The starting design is a 94-residue minibinder that lays its strands against a toxin from Actinomycetes, possibly just one domain of it.

Target: MRVYILPRVHKRHPELTDEDVLTAFHSVMVDARRNNETWVCIGLDSRGRNVEIVYKQIGEDVLIYHAMTPPTKKIKTELAKRRY

Starting binder: QNKISENTDKGNEIFEKLLKYESKAEKYRYLKESKAVLIILSGNSIMIAFKNDDILFIYQKDDGSWAFYSEEDPDVEFDLSKEVAEEFIKIAAQ

Co-folded model of the target and the binder:
Amino acid sequence: MRVYILPRVHKRHPELTDEDVLTAFHSVMVDARRNNETWVCIGLDSRGRNVEIVYKQIGEDVLIYHAMTPPTKKIKTELAKRRY
Amino acid sequence: QNKISENTDKGNEIFEKLLKYESKAEKYRYLKESKAVLIILSGNSIMIAFKNDDILFIYQKDDGSWAFYSEEDPDVEFDLSKEVAEEFIKIAAQ
């Protein structure tokens, strides 16, 4: 599995490095499916920040196209709906 | 079928046709000046990334119908006819 990060992540959220995003992504225990083989999750980076991540599954690989900290209410709500 | 391409001609062609065929796509006309820089076909899903960092998705829903939306406003989706969507899949798969 390879994990790719689109440049837009850093352009929009320069406080997150690739290492921060990858650390948070690999910490994830649960995610919620959107449409279109896209997924949302919240992970923890090495500095203890909660990072929201949105990614697309491409075969065996992952493309992260959005990440930010702190997580939004929208993403938290999306993940909470997974319980059902 | 999975295909990742930096061939911007396919992404631009699909986007121009979307603007031509779908009146609701007028919301996204501003992307015409930005140009596509990446197109990803994965199954029945097309992702077009633009130079201005916007992303347009064209995909088949679980119920078999097709939709398109931008990551800038992902809660707003517009219907896309099956015939148009299948044309876009063919272009993306070339």
């Amino acid at each position: 599995m390879r994990v790719y990060i689109l440049p837009r992540v850093h352009k929009r959220h320069p406080e997150l490095t690739d290492e921060d995003v990858l650390t948070a992504f690999h910490s994830v225990m649960v995610d919620a499916r959107r449409n279109n083989e896209t997924w949302v999750c919240i992970g923890l980076d090495s500095r203890g920040r909660n990072v929201e991540i949105v990614y697309k599954q491409i075969g065996e690989d992952v493309l992260i196209y959005h990440a930010m900290t702190p997580p939004t209410k929208k993403i938290k709500t999306e993940l909470a709906k997974r319980r059902y | 079928q999975n295909k990742i391409s930096e061939n911007t001609d396919k992404g631009n062609e699909i986007f121009e046709k979307l603007l031509k065929y779908e009146s609701k796509a007028e919301k996204y006309r501003y992307l015409k000046e930005s140009k596509a820089v990446l197109i990803i076909l994965s199954g029945n899903s097309i992702m077009i990334a633009f130079k201005n960092d916007d992303i347009l998705f064209i995909y088949q829903k679980d119920d078999g119908s097709w939709a398109f939306y931008s990551e800038e406003d992902p809660d707003v989706e517009f219907d896309l006819s099956k015939e148009v969507a299948e044309e876009f899949i063919k272009i993306a798969a070339q």

The binder's Ile4, Ile40, Met47, Ile55 and Phe57 cover a patch formed by the target's Ile58, Leu63 and Tyr65. Nearby, acidic binder residues meet the target's Arg8, Lys11, Arg12 and Lys74. All structures and binding changes here are computed, not measured. Each round swaps binder residues in the baseline, the best design so far.

## Round 1

Q: What happens with phenylalanine 15 to leucine, away from the interface, and isoleucine 40 to valine, on a strand against the target's Ile58?

A: Predicted affinity is higher, and this becomes the baseline. Val40 touches the target's Lys56 as well as Ile58, and binder Ser42 gains a hydrogen bond to the target's Gln57 backbone. The smaller side chain may allow a closer fit, though Leu15 could also contribute.

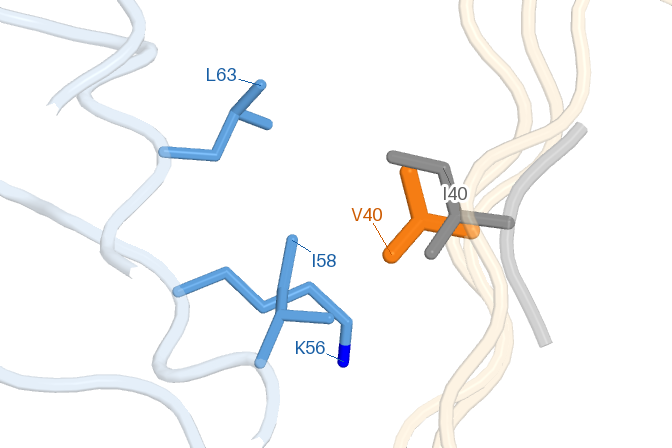
Isoleucine 40 to valine by Lys56, Ile58 and Leu63, with the old side chain gray, the new orange and target residues blue. Here and below, any dashes link polar atoms that lie close in one sampled model; the text counts only contacts that most of the models share.

## Round 2

Q: Serine 45 hydrogen-bonds to the target's Lys56, and loop aspartate 75 pairs with its Lys74. What about changing them to tyrosine and isoleucine, respectively?

A: Predicted affinity is far lower, with no reliable placement of the binder. Crowding by the ring or the lost charge could be responsible.

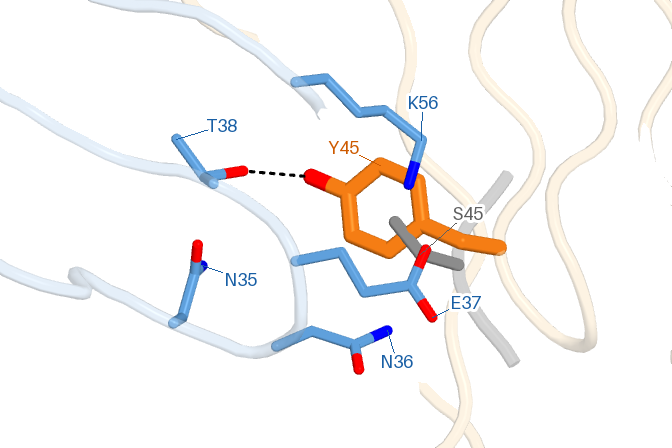
Serine 45 to tyrosine near the target's Asn36, Glu37 and Lys56.

## Round 3

Q: Tyrosine 59 rests on the target's Asn35, and aspartate 62 forms salt bridges with its Arg33 and Arg83. How do tyrosine 59 to phenylalanine and aspartate 62 to serine fare?

A: Predicted affinity is lower. Phe59 touches the target's Asn35 and Asn36, while Ser62 has no lasting partner, making the lost charge the likelier cause.

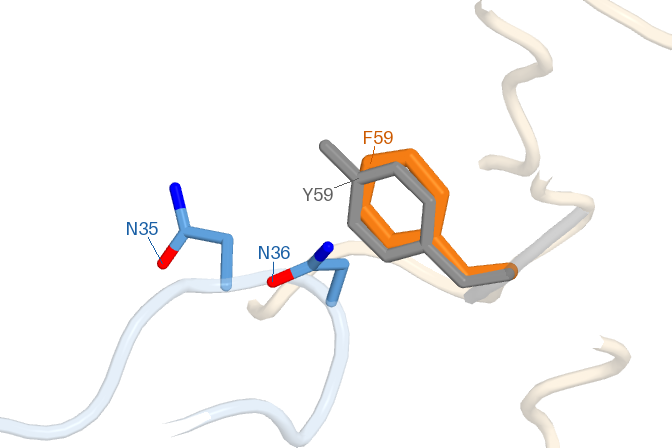
Tyrosine 59 to phenylalanine beside the target's Asn35 and Asn36.

## Round 4

Q: What follows from valine 40 to isoleucine, against the target's Lys56 and Ile58, plus serine 70 to threonine, which has no steady contact?

A: The predicted affinity comes out lower. Ile40 misses the target's Lys56, and binder Asn2 loses its Ile58 contact. This echoes round 1, though Thr70 may share the blame.

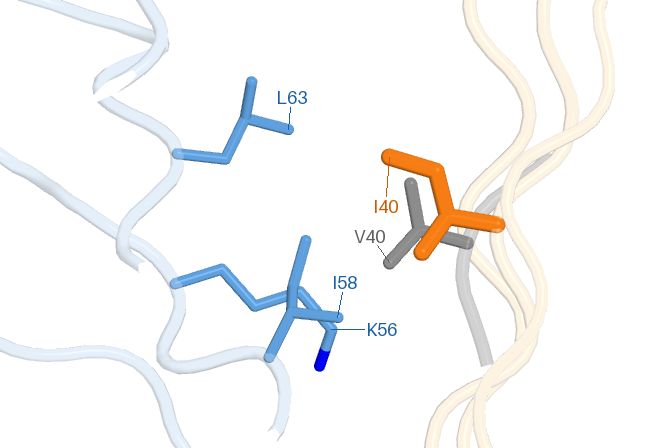
Valine 40 to isoleucine among the target's Lys56, Ile58 and Leu63.

## Round 5

Q: Serine 42 bonds to the target's Gln57 backbone, and alanine 49 grazes its Leu6. What if they become tryptophan and serine, respectively?

A: Predicted affinity is much lower. Trp42 lies against the target's Glu37, Ile58 and Gly59, but the hydrogen bond goes, as does binder Asn2's contact with Ile58. Ser49 still grazes Leu6. Bulk seems a poor substitute for that bond.

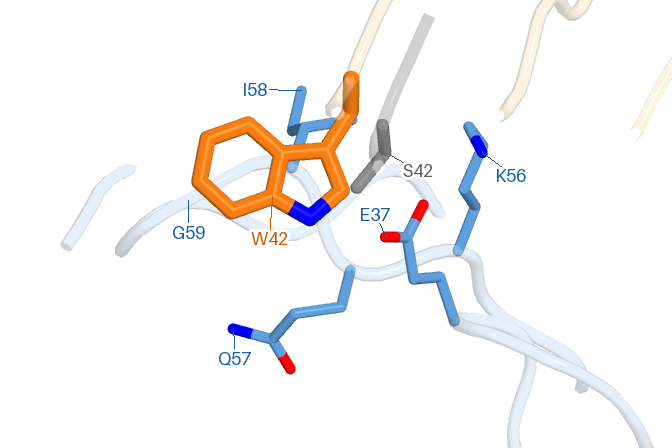
Serine 42 to tryptophan near the target's Glu37, Gln57, Ile58 and Gly59.

## Round 6

Q: What comes of tyrosine 59 to tryptophan, by the target's Asn35, with glutamate 71 to glutamine, in a loop against its Tyr65?

A: The variant has far lower predicted affinity. Both contacts persist and Trp59 adds the target's Asn36, so the contacts do not explain the drop.

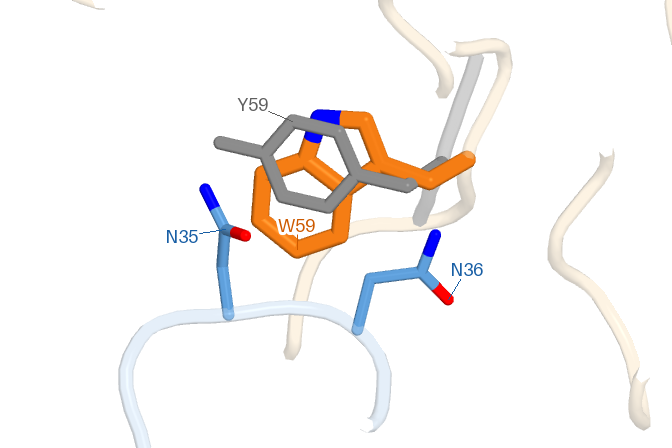
Tyrosine 59 to tryptophan beside the target's Asn35 and Asn36.

## Round 7

Q: Consider serine 42 to glycine, aspartate 53 to leucine, tyrosine 59 to leucine and tyrosine 69 to lysine. The first three meet the target's Gln57, Arg8 and Lys11, and Asn35, respectively; the last has no steady partner. What results?

A: Predicted affinity is far lower, and the binding arrangement is uncertain. Leucine cannot replace Asp53's salt bridge to the target's Lys11, one of several possible causes.

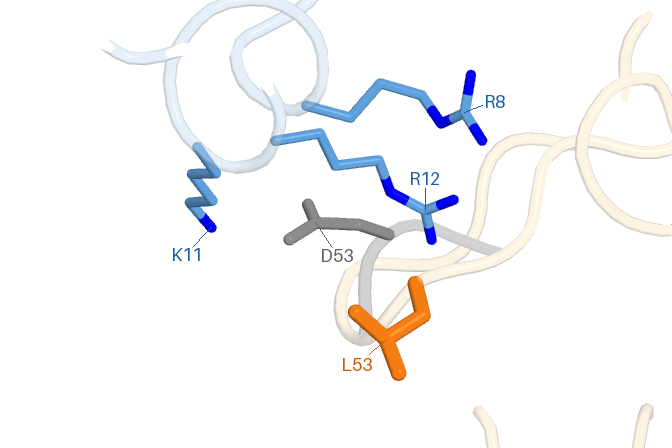
Aspartate 53 to leucine, overlaid on the baseline's pose, near the target's Arg8, Lys11 and Arg12.

## Round 8

Q: Leucine 38, on a strand, brushes the target's Leu6 and Leu63. What about leucine 38 to phenylalanine, with aspartate 62 to serine at the target's Arg33 and Arg83?

A: Much lower predicted affinity results. Phe38 presses on the target's Leu6, and Ser62 again makes no salt bridge. The drop exceeds round 3's, hinting that the ring fits poorly.

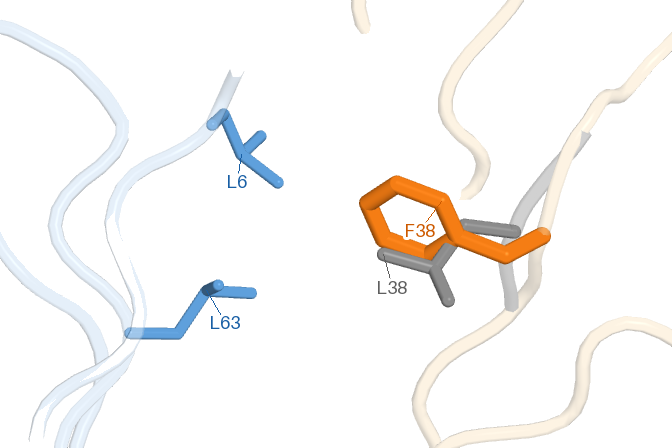
Leucine 38 to phenylalanine by the target's Leu6 and Leu63.

## Round 9

Q: How does the binder take serine 45 to glutamate, at its hydrogen bond with the target's Lys56, and glutamine 60 to histidine, which has no steady contact?

A: Predicted affinity is far lower. Glu45 touches the target's Asn36 and pairs with Lys56, but binder Val40, Asp62 and Asp75 lose the target's Lys56, Arg33 and Lys74, respectively. The longer side chain may displace the binder.

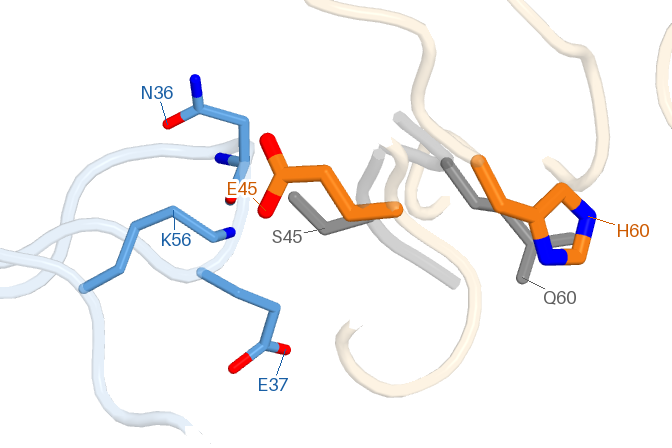
Serine 45 to glutamate and glutamine 60 to histidine, with the target's Asn36, Glu37 and Lys56.

## Round 10

Q: Isoleucine 55 nestles against the target's Arg8 and Tyr65, and glutamate 72 pairs with its Arg8 and Arg12. What if they become lysine and aspartate, respectively?

A: Predicted affinity is much lower, and no dependable complex emerges. Lysine may repel the target's Arg8, while the shorter aspartate may not reach the arginines.

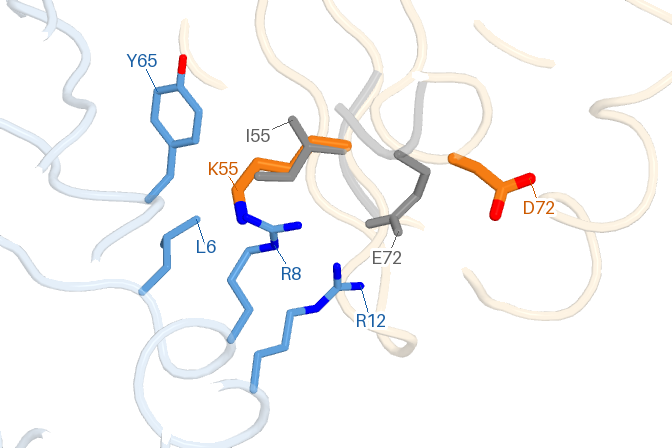
Isoleucine 55 to lysine and glutamate 72 to aspartate, overlaid on the baseline's pose, near the target's Arg8, Arg12 and Tyr65.

## Round 11

Q: What about isoleucine 55 to alanine and glutamate 71 to aspartate, both touching the target's Tyr65, and the first also its Arg8?

A: Far lower affinity is predicted, with the binder's position unresolved. Shortening both side chains probably uncovers the target's tyrosine ring.

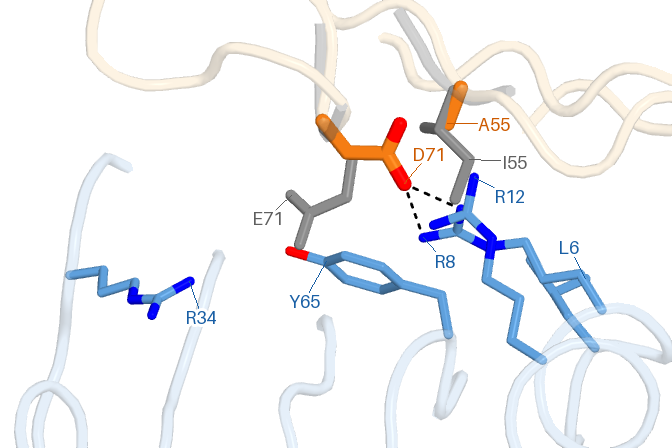
Glutamate 71 to aspartate and isoleucine 55 to alanine, near the target's Arg8 and Tyr65.

## Round 12

Q: What follows from phenylalanine 57 to tyrosine, tyrosine 59 to phenylalanine, aspartate 62 to serine and glutamate 72 to aspartate? These meet the target's Tyr65, Asn35, Arg33 and Arg83, and Arg8 and Arg12, respectively.

A: Predicted affinity is far lower, without a trustworthy pose. The fall exceeds round 3's, suggesting an added cost from Tyr57's hydroxyl, Asp72's shorter reach, or both.

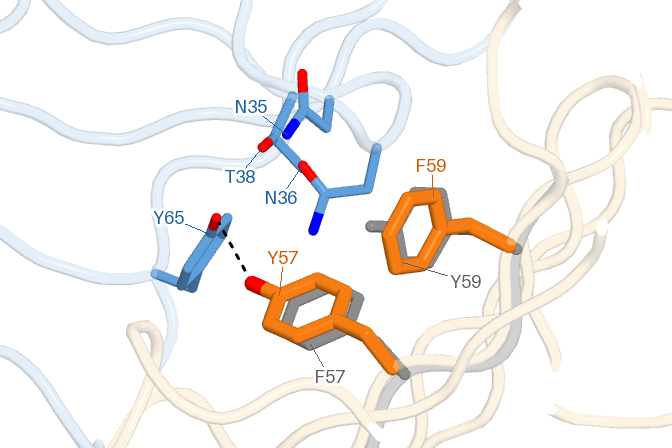
Phenylalanine 57 to tyrosine and tyrosine 59 to phenylalanine, by the target's Asn35, Asn36, Thr38 and Tyr65.

## Round 13

Q: Take leucine 41 to arginine, serine 45 to lysine, methionine 47 to valine and glutamate 72 to threonine. Leu41 has no steady contact, Ser45 bonds to the target's Lys56, Met47 covers its Lys56, Leu63 and Tyr65, and Glu72 pairs with its Arg8 and Arg12. What happens?

A: Predicted affinity is much lower, and the docking is uncertain. Added positive charge and reduced hydrophobic reach could both hurt on this basic surface.

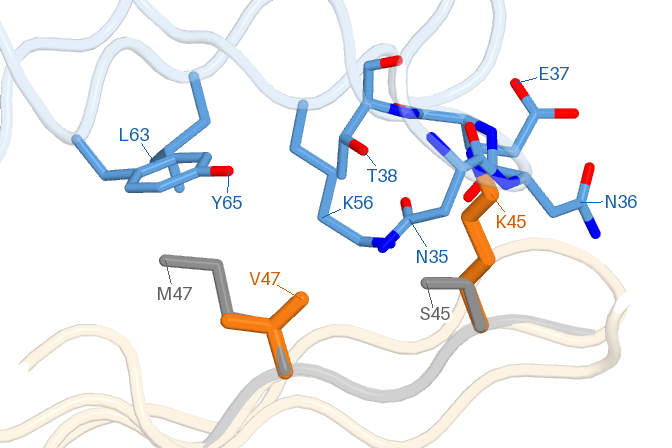
Methionine 47 to valine and serine 45 to lysine, overlaid on the baseline's pose, near the target's Lys56, Leu63 and Tyr65.

## Round 14

Q: What about tyrosine 69 to glutamine on a strand, with serine 23 to lysine, lysine 82 to serine and alanine 85 to glycine in helices? None steadily touches the target.

A: Predicted affinity is higher, and all four swaps join the baseline. Gln69 hydrogen-bonds to the target's Asn36, while binder Ser45, Phe57 and Lys61 gain the target's Glu37, Thr38 and Asn35, respectively. The strands may sit more snugly, but no single swap can be credited.

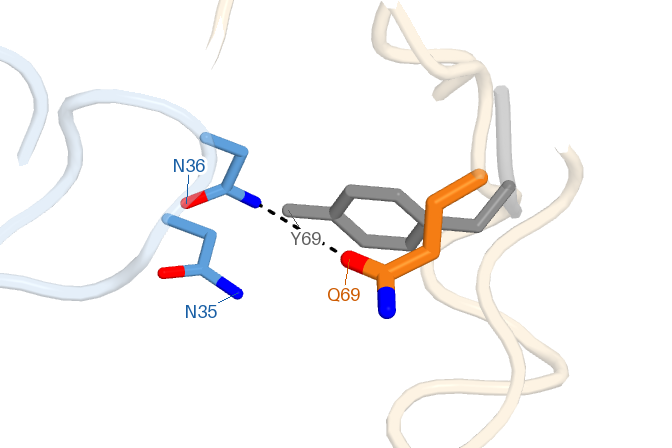
Tyrosine 69 to glutamine by the target's Asn35 and Asn36.

## Round 15

Q: What comes of valine 40 to alanine, aspartate 53 to asparagine, isoleucine 55 to threonine and phenylalanine 57 to tyrosine? Together these positions contact the target's Arg8, Lys11, Asn36, Thr38, Lys56, Ile58 and Tyr65.

A: The predicted affinity is far lower, with no settled placement. Losing a charge while shrinking or polarizing hydrophobic side chains probably undermines the central interface.

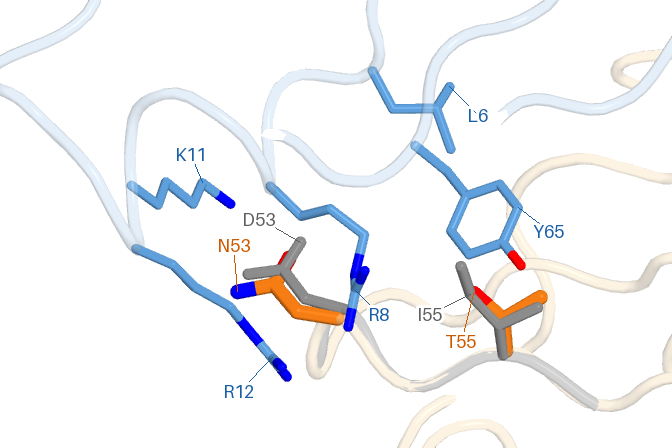
Aspartate 53 to asparagine and isoleucine 55 to threonine, overlaid on the baseline's pose, near the target's Arg8, Lys11 and Tyr65.

## Round 16

Q: How do asparagine 2 to glutamine, serine 42 to methionine, lysine 61 to serine and glutamate 71 to valine fare? They meet the target's Ile58, Gln57, Asn35 and Tyr65, respectively.

A: Predicted affinity ends up much lower. Gln2 and Ser61 only skim the target, Val71 touches its Arg8 and Tyr65, and Met42 leans on its Ile58. As in round 5, the lost Gln57 hydrogen bond is a suspect.

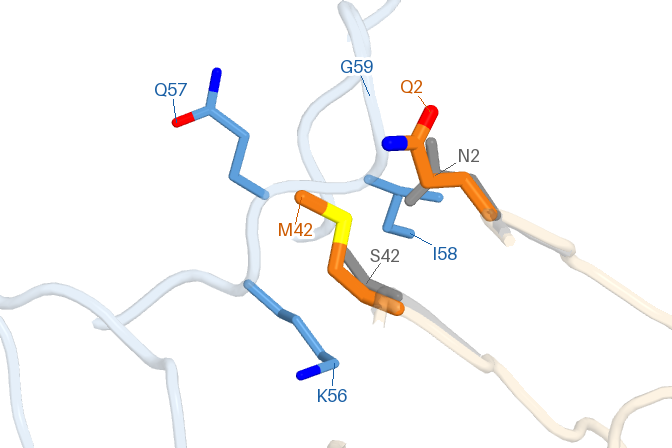
Serine 42 to methionine and asparagine 2 to glutamine, by the target's Gln57, Ile58 and Gly59.

## Round 17

Q: What about arginine 29 to glutamate, in a helix with no steady contact, and glutamine 69 to serine, at the hydrogen bond with the target's Asn36?

A: Predicted affinity is essentially unchanged, so the baseline stays. The bond disappears, while binder Glu77 now touches the target's Asn35. Gln69's bond may be dispensable, or its loss offset.

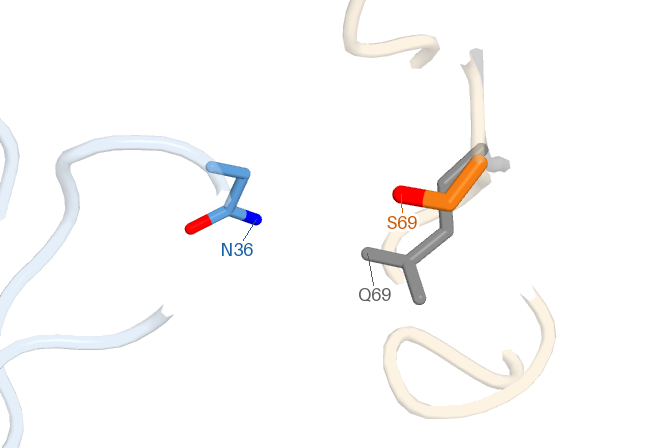
Glutamine 69 to serine beside the target's Asn36.

## Round 18

Q: What results from isoleucine 48 to leucine and serine 70 to glutamate, strand positions with no steady target contact?

A: Predicted affinity is higher, and both swaps are kept. Neither gains a lasting contact, so the effect is probably indirect. Binder Ser45 gains a backbone hydrogen bond with the target's Lys56, Glu71 pairs with its Arg8 and Pro74 touches its Arg34, although Met47 leaves its Tyr65.

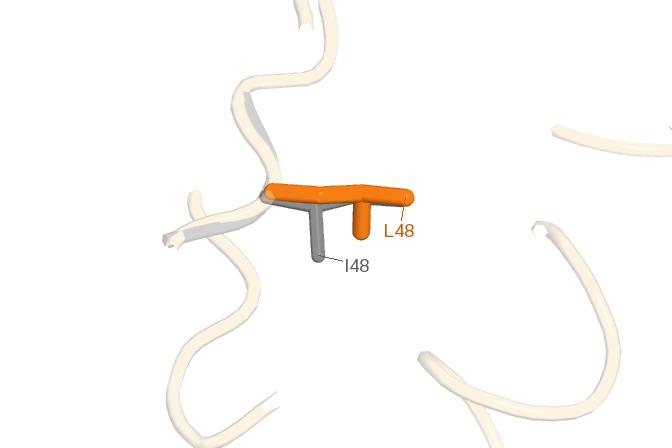
Isoleucine 48 to leucine, with no target residue close enough to draw.

## The final design

The best design combines rounds 1, 14 and 18. Its modelled interface is confident, and its predicted affinity is far higher than the start's.

Final binder: QNKISENTDKGNEILEKLLKYEKKAEKYRYLKESKAVLIVLSGNSIMLAFKNDDILFIYQKDDGSWAFQEEEDPDVEFDLSSEVGEEFIKIAAQ

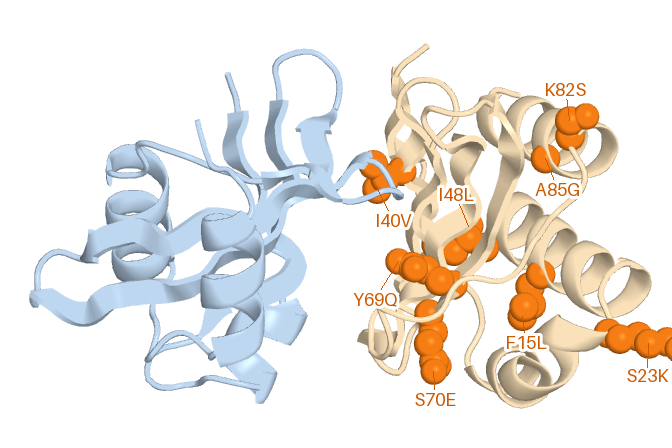
The final complex, with the target pale blue, the binder pale orange and changed side chains as orange spheres.

The predictions favor a hydrophobic center: binder Val40 against the target's Lys56 and Ile58, Met47 against its Lys56 and Leu63, and Ile55 and Phe57 over its Tyr65. Beside this, they favor small hydrogen-bonding side chains, with Ser42 meeting the target's Gln57 backbone and Ser45 its Asn36 and Lys56. Tyr59 stays against the target's Asn35 and Asn36.

Around the rim, they favor acids: binder Asp53, Asp62, Glu71, Glu72 and Asp75 pair with the target's Lys11, Arg33, Arg8, Arg12 and Lys74, respectively.

Since swaps always come in groups, each preference is an inference. The predictions argue against enlarging the binder's Ser42 or Ser45, shrinking or charging Ile55, and neutralizing or shortening those acids. The gains come from keeping these anchors, trimming position 40 to valine and adjusting positions that had no steady contact.